# Side-chain swaps in a nanobody against a Veillonella mannose-6-phosphate isomerase domain protein

Target sequence: MIELKTSSVKINEIVERPWGYYRVLEWQKNYVLKHIVISINSKISLQLHLLRNELWYVYSGTGLVTLDDLKFIICPDNIILIPRNHIHRLENISNTPLQILELQEGDYIDENDIIRIDDAYGRV

Starting nanobody sequence: EVQLVESGGGLVQPGGSLRLSCAASGRLFSLLDVAWYRQAPGKGRELVAGIVNHNILVYADSVKGRFTISRDNAKNTLYLQMNSLRPEDTAVYYCAASKKRVPIVYLLDENGFDYWGQGTLVTVSS

The predicted pose of the binder on its target:
């Protein structure tokens, strides 16, 4: 019996980051679904991606988004498209964890597809 | 089909206020992405403010804190409250709408909107 190799991604495993954590809920050929939790007083670095689009659904909390030259507030049930090659940042401005569902979509999804422009945590 | 008619423009002193209205025809106004754009003489149209994804408010930096976009879905009307007006706010103001979701990145390019009003002139002068 020949066993096909499965992905090394562990579904629902918590991945800690300086700003909070995420977990992968679903991994498919051309998309990845993540649950991202941003701690109080925390933000994901200013960044862009070359190969993937991102769609954010706000599950709970309130965020401040930077998207290119625009800044705007998001709240539960908002849906935001972050196209590839666009500079963005998400900051938690609420007094509770900011939780989003993030759908990544593209012909090739790679976790190293990130260019950090401004990282409050020194990871540039 | 969506038809948009702006009103409320006029001549106002610096520091003054105006409220623009945009009456929309058609059903399902609450589902539209909507925005105000303006065009000064000899310039292209630029974003003033938008309401996208039902309730995301986006403002150009030049008007933040002075202008407020809002809408009344029962009256099919989009508003722009303009306070602390400056001479550089002089322009023709246009209401825009789209039946399709307008990605926020495209608001600065005016390219996301299918329906436009005829415009209303705002002049800020002594």

The target was a mannose-6-phosphate isomerase type II C-terminal domain-containing protein from Veillonella, and the binder was a 126-residue nanobody (VHH). Numbering is sequential along each chain rather than by an antibody scheme. All structures and binding outcomes here were computed predictions, not measurements.

The site lay mostly on target strands, where Leu67, Leu70, Phe72, Ile79, Ile80 and Leu81 offered hydrophobic surface alongside the polar Asn78. Target loops added Asp68, Asp69, Pro83 and His86. The nanobody reached the site with its CDR2 and CDR3 loops. Each round was built on and compared with the baseline, meaning the best design up to that point.

## CDR3 at target Leu67 and Phe72

Round 1 swapped binder Ile104 to Phe, and the variant's interface was predicted to bind far worse. Isoleucine had rested against target Leu67 and Phe72, whereas with phenylalanine the nanobody could not be placed reliably. Both side chains are hydrophobic, so the likely problem was the size and shape of the ring. Ile104 stayed.

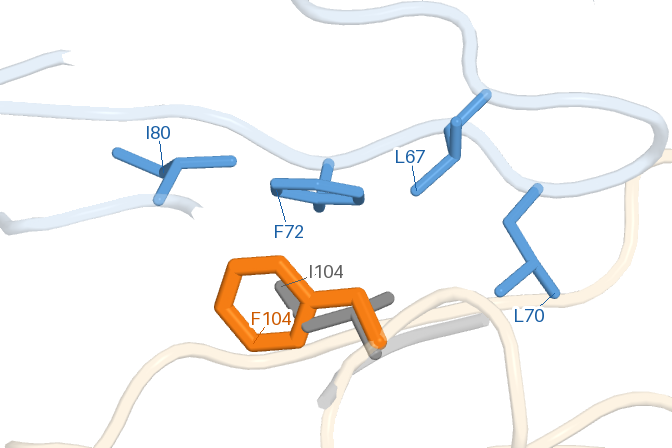
Binder Ile104 to Phe, with the old side chain in gray, the new one in orange, and target Leu67, Leu70, Phe72 and Ile80 in blue. These views use one predicted model apiece and draw its polar contacts as dashes; the description keeps to bonds found in a majority of the models.

## CDR2 around target Asn78

Round 2 changed binder Asn55 to Ile, and predicted affinity fell steeply relative to the baseline. The asparagine had formed a hydrogen bond with target Asn78, which an isoleucine side chain cannot do. The variant had no dependable bound structure, so blaming the missing bond was only an inference. The swap was dropped.

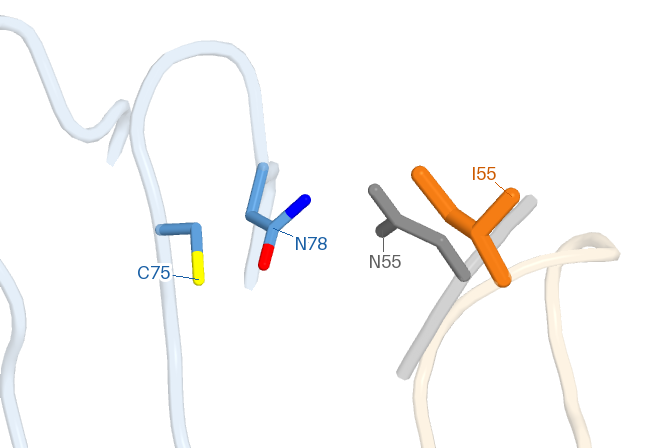
Binder Asn55 to Ile, shown with target Cys75 and Asn78.

In round 3, the binder Ile56 to Tyr variant performed far worse than the baseline in the prediction. Ile56 had nestled against target Phe72, Asn78 and Ile80, but tyrosine left the binding orientation uncertain. A long aromatic side chain with a polar tip may have fitted poorly where the branched aliphatic one had sat. Ile56 was retained.

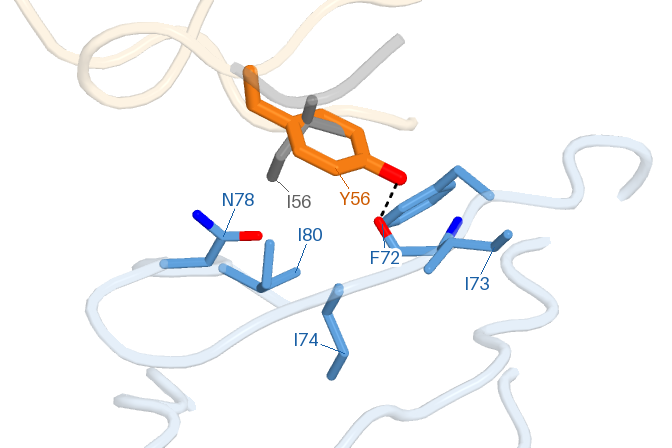
Binder Ile56 to Tyr, beside target Phe72, Ile73, Ile74, Asn78 and Ile80.

## CDR3 near target Ile79 and Pro83

Round 4 took binder Arg101 to His, which was about neutral as far as predicted binding went. Arginine had only grazed target Ile79, and histidine did the same. With so little contact, there was probably little to gain or lose in this exchange. The baseline kept its arginine.

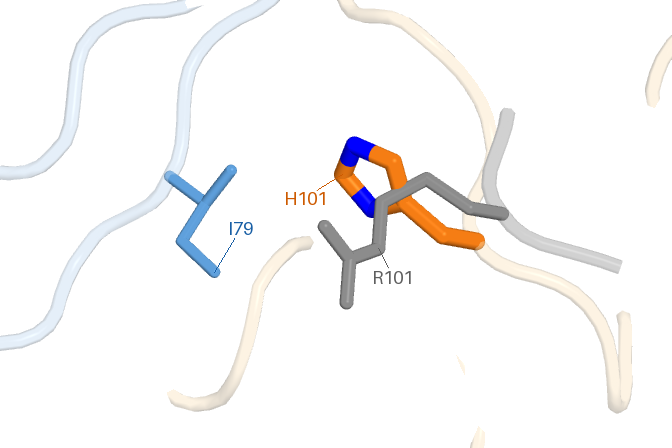
Binder Arg101 to His, shown with target Ile79.

Round 5 swapped binder Val105 to Ala, and this form was predicted to grip the target more tightly. Alanine lay against the same target residues as valine had: Leu67, Pro83 and His86. Next door, binder Tyr106 gained a contact with target Pro83. Trimming the branched side chain may have let the loop settle and bring the tyrosine into reach. Ala105 was carried forward in the new baseline.

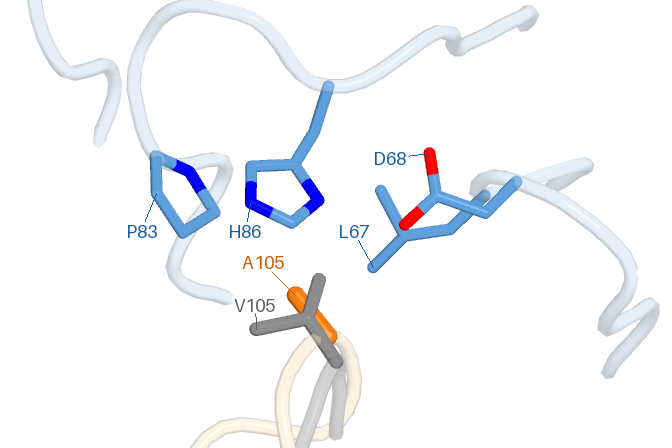
Binder Val105 to Ala, among target Leu67, Asp68, Pro83 and His86.

## The target strands bearing Leu70, Phe72 and Asn78

Round 6 combined binder Val58 to Ile with Arg101 to Val, and the pair was a large loss for predicted binding. Val58 had leaned on target Leu70 and Phe72, while Arg101 had just brushed target Ile79. No trustworthy complex emerged for the variant. Crowding from the extra carbon at position 58 was plausible, but neither swap was tested alone, and both were discarded.

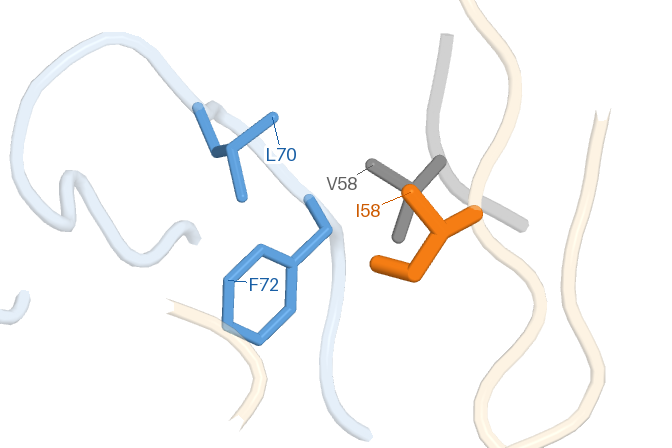
Binder Val58 to Ile, next to target Leu70 and Phe72.

Round 7 changed binder Asn55 to Tyr, and the modelled interface bound far worse. The baseline's hydrogen bond from this position to target Asn78 gave way to a complex too uncertain to read. Tyrosine can form hydrogen bonds, but its hydroxyl sits much farther from the backbone than asparagine's amide. Together with round 2, this suggested that reach and polar chemistry both mattered. Asn55 stayed.

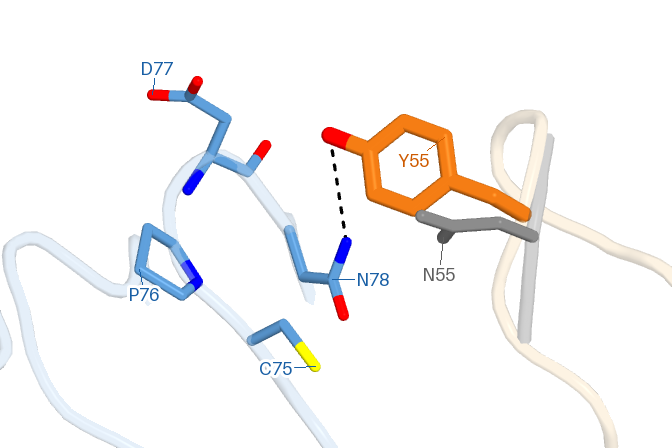
Binder Asn55 to Tyr, with target Cys75, Pro76, Asp77 and Asn78.

## CDR3 beside target Asp69 and Leu70

Round 8 swapped binder Leu108 to Lys, and computed affinity rose relative to the baseline. Leucine had made a hydrophobic contact with target Leu70. Lysine preserved that contact and added a salt bridge to target Asp69, and over in CDR2, binder Asn53 picked up a hydrogen bond to target Asn78.

Lysine has a hydrocarbon stem and a positive tip, which probably suited a spot where a hydrophobic residue adjoined an acidic one. Lys108 joined Ala105 in the baseline.

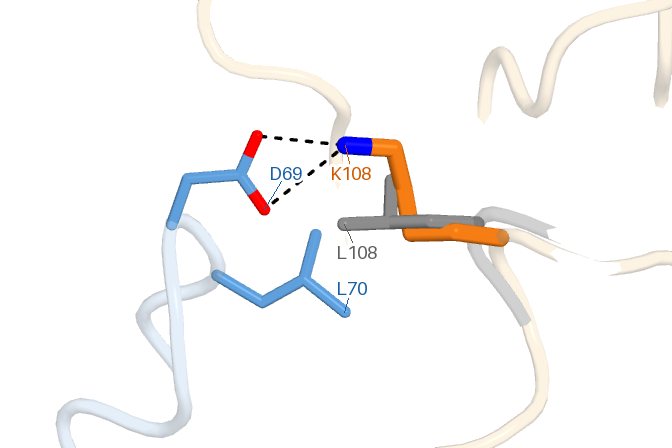
Binder Leu108 to Lys, beside target Asp69 and Leu70.

## CDR2 between target Phe72 and Asn78

In round 9, the binder Ile56 to Leu variant was predicted to perform far worse than the baseline. Isoleucine had been touching target Phe72 and Asn78, and with leucine no convincing bound arrangement was found. These side chains are isomers of similar hydrophobicity that branch at different carbons. That pointed to a need for isoleucine's particular shape, beyond simply filling space. The swap was rejected.

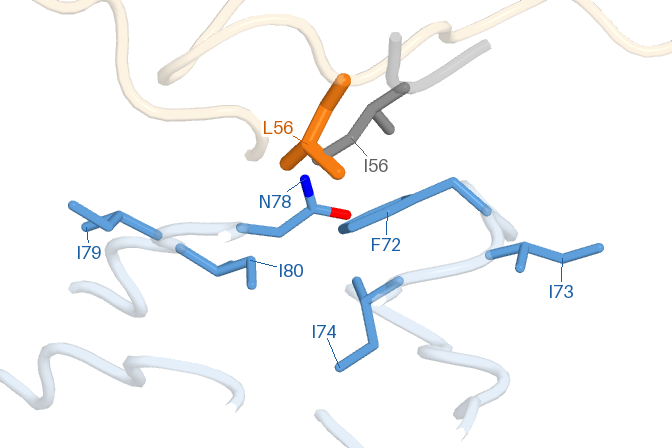
Binder Ile56 to Leu, with target residues including Phe72, Ile74, Asn78 and Ile80.

## CDR3 over target Leu81, Pro83 and His86

Round 10 changed binder Tyr106 to Leu, which was strongly detrimental to predicted binding. Tyrosine had lain against target Pro83, while leucine found no consistent partner. Binder Asn53 also lost its hydrogen bond to target Asn78. Aromatic rings often sit well against proline, and that contact may have helped to seat this particular version of CDR3. Tyr106 stayed.

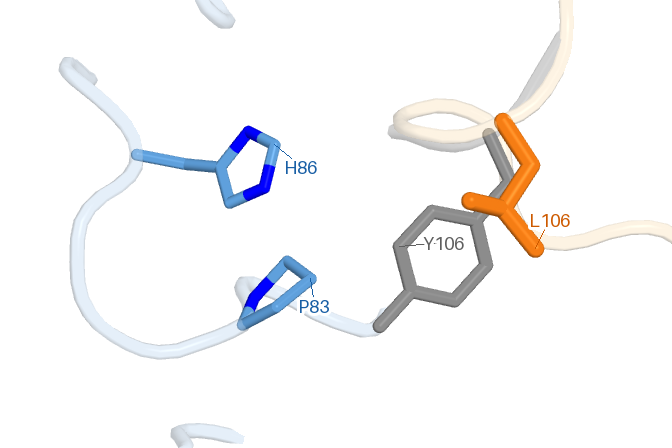
Binder Tyr106 to Leu, near target Pro83 and His86.

Round 11 paired binder Pro103 to Val with the same Tyr106 to Leu swap, and this form was predicted to grip about as tightly as the baseline. Valine contacted target Leu81, as proline had. Leu106 gave up the tyrosine's contact with target Pro83 and only skimmed target His86.

Since this variant differed from round 10 only at position 103, valine apparently offset the cost of losing the tyrosine. Replacing the rigid proline may have let the loop adjust, though the contacts did not show how. Neither swap was carried forward.

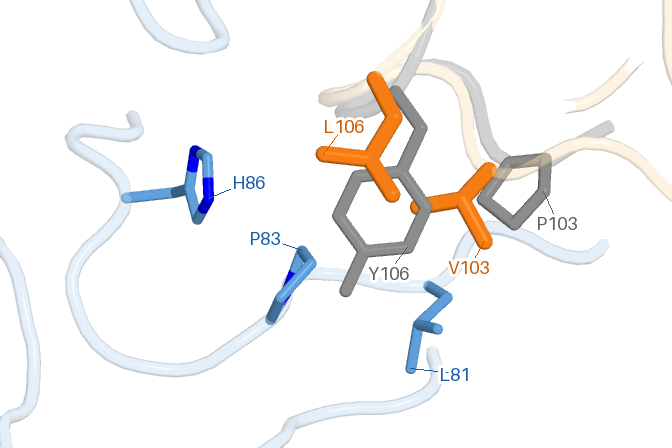
Binder Pro103 to Val and Tyr106 to Leu, with target Leu81, Pro83 and His86.

## CDR2 along the target strands

Round 12 took binder Val58 to Trp, a heavy loss for computed binding. Valine had fitted against target Leu70 and Phe72, but the tryptophan variant could not be positioned with any certainty. The bulky indole probably needed more room than was available, which also fitted the possible crowding in round 6. Val58 was retained.

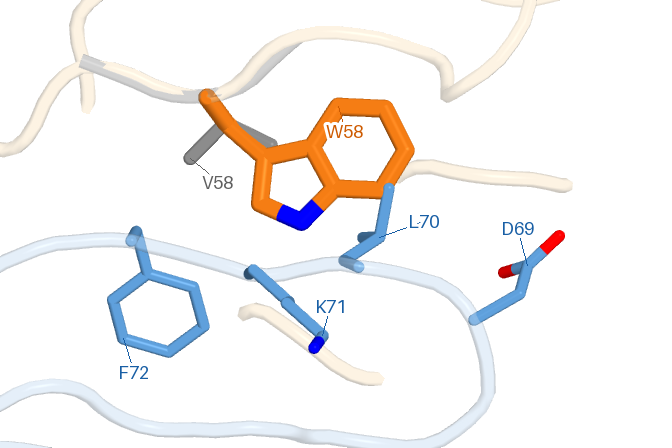
Binder Val58 to Trp, laid onto the earlier design's pose, with target Asp69, Leu70, Lys71 and Phe72.

Round 13 combined binder Asn55 to Asp with Leu57 to Ile, and the resulting interface was predicted to bind far worse. Position 55 lost its hydrogen bond to target Asn78 and made no lasting contact in its place. Position 57 only grazed target Phe72, before and after. Binder Asn53 also lost its hydrogen bonds to target Asn78 and the backbone of target Ile79.

Aspartate resembles asparagine in shape, but it is negatively charged and lacks the amide's hydrogen bond donor. That made it the likelier cause, although the pairing left the question open. Both swaps were dropped.

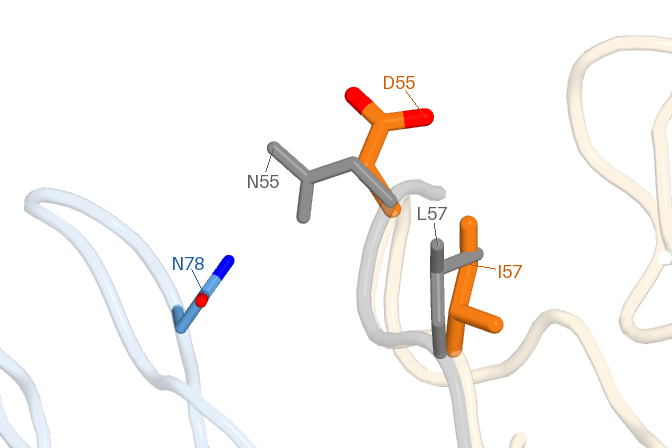
Binder Asn55 to Asp and Leu57 to Ile, shown with target Asn78.

## CDR3 at target Leu81

Round 14 swapped binder Arg101 to Pro and Pro103 to Ile, and predicted affinity rose above the baseline. Position 101 had no persistent contact with the target as either residue, and Ile103 took over proline's contact with target Leu81. In CDR2, binder Asn53 gained a hydrogen bond from its backbone to target Asn78 and came to rest against target Ile79.

Isoleucine may have covered Leu81 better, or moving the proline may have reshaped CDR3 and shifted how the nanobody sat. Neither swap could be credited alone, and both entered the baseline.

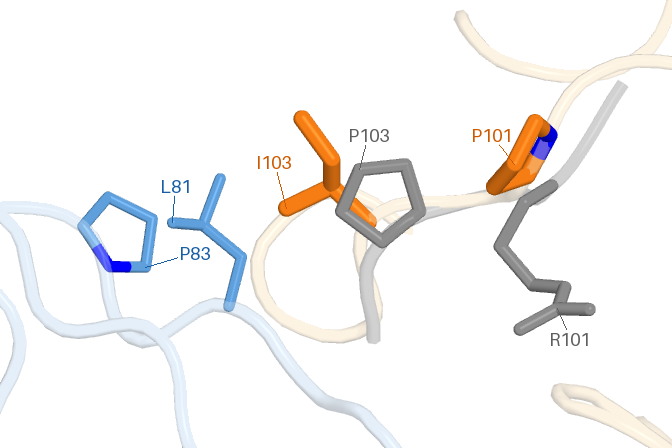
Binder Pro103 to Ile and Arg101 to Pro, with target Leu81 and Pro83.

## CDR2 against target Ile74, Asn78 and Ile79

In round 15, the binder Ile56 to Gln variant fared far worse than the baseline in the modelling. In this baseline, isoleucine sat against target Phe72, Ile74 and Asn78, whereas glutamine gave no reliable placement. A flexible, polar side chain was probably a poor substitute on this largely hydrophobic patch, in keeping with the close shape preference suggested by tyrosine and leucine. Ile56 stayed.

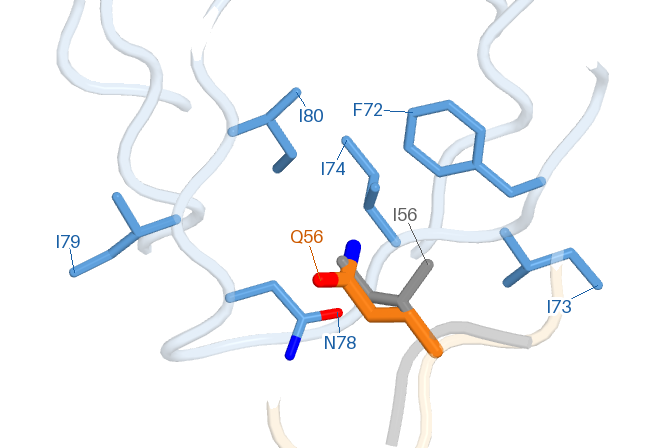
Binder Ile56 to Gln, with target residues including Phe72, Ile74, Asn78 and Ile80.

Round 16 combined binder Asn53 to Ile with Ile56 to Gln, and for predicted binding the pair was highly detrimental. Asn53 had nestled against target Asn78 and Ile79, hydrogen bonding to the former and to the backbone of the latter. Ile56 had contacted target Phe72, Ile74 and Asn78. The variant's binding mode was unresolved.

Isoleucine could not have supplied asparagine's side-chain hydrogen bonds. However, Gln56 had already caused a large predicted loss alone, so the separate cost at position 53 remained unknown. Neither swap was kept.

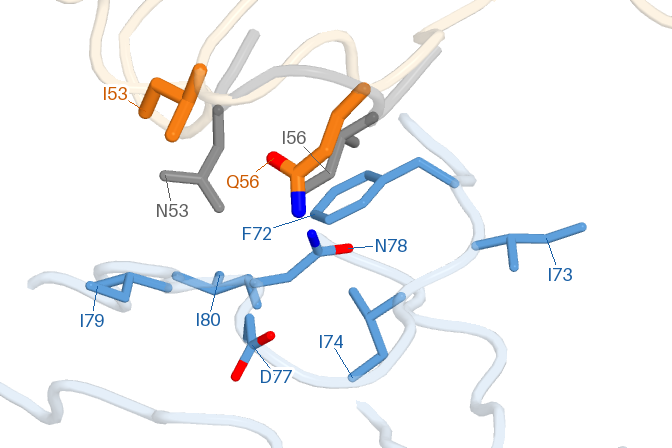
Binder Ile56 to Gln and Asn53 to Ile, with target residues including Phe72, Ile74, Asn78 and Ile79.

## The whole interface

The best design overall came from round 14 and carried Arg101 to Pro, Pro103 to Ile, Val105 to Ala and Leu108 to Lys. It was predicted to bind far better than the starting nanobody, and its interface was modelled with confidence.

Final nanobody sequence: EVQLVESGGGLVQPGGSLRLSCAASGRLFSLLDVAWYRQAPGKGRELVAGIVNHNILVYADSVKGRFTISRDNAKNTLYLQMNSLRPEDTAVYYCAASKKPVIIAYLKDENGFDYWGQGTLVTVSS

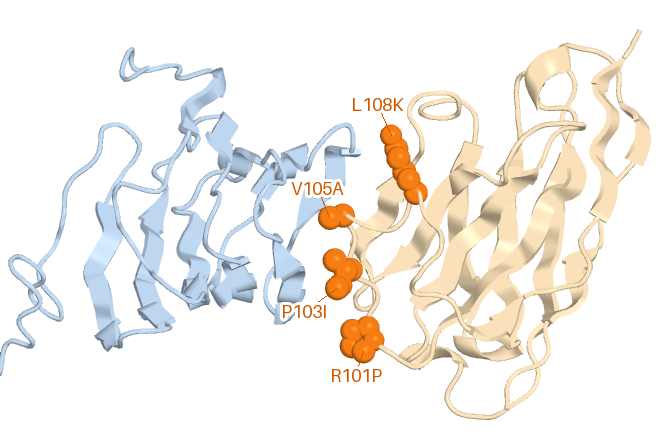
The final complex, with the target in pale blue, the binder in pale orange, and the side chains that differ from the start as orange spheres.

In CDR2, the predictions favored short, neutral amides next to compact, beta-branched hydrophobic residues. Binder Asn53 and Asn55 supplied the hydrogen bonding around target Asn78, while Ile56 and Val58 covered target Leu70, Phe72 and Ile74. Every variant that altered this loop was predicted to be far worse, though positions 53 and 57 were never changed alone.

In CDR3, they favored aliphatic side chains at binder positions 103 and 104, with isoleucines meeting target Leu81, Leu67 and Phe72. They preferred a small residue at 105 beside target Pro83 and His86, and a long, positive one at 108, whose remaining contact in the final design was the salt bridge to target Asp69. Binder Tyr106 on target Pro83 was worth keeping, although its importance depended on position 103, and position 101 offered little direct contact.

The predictions argued against large aromatics at binder positions 56, 58 and 104, and against giving up the amide at 55. They also warned against treating similar residues as interchangeable on the target's strands, where even leucine could not stand in for binder Ile56.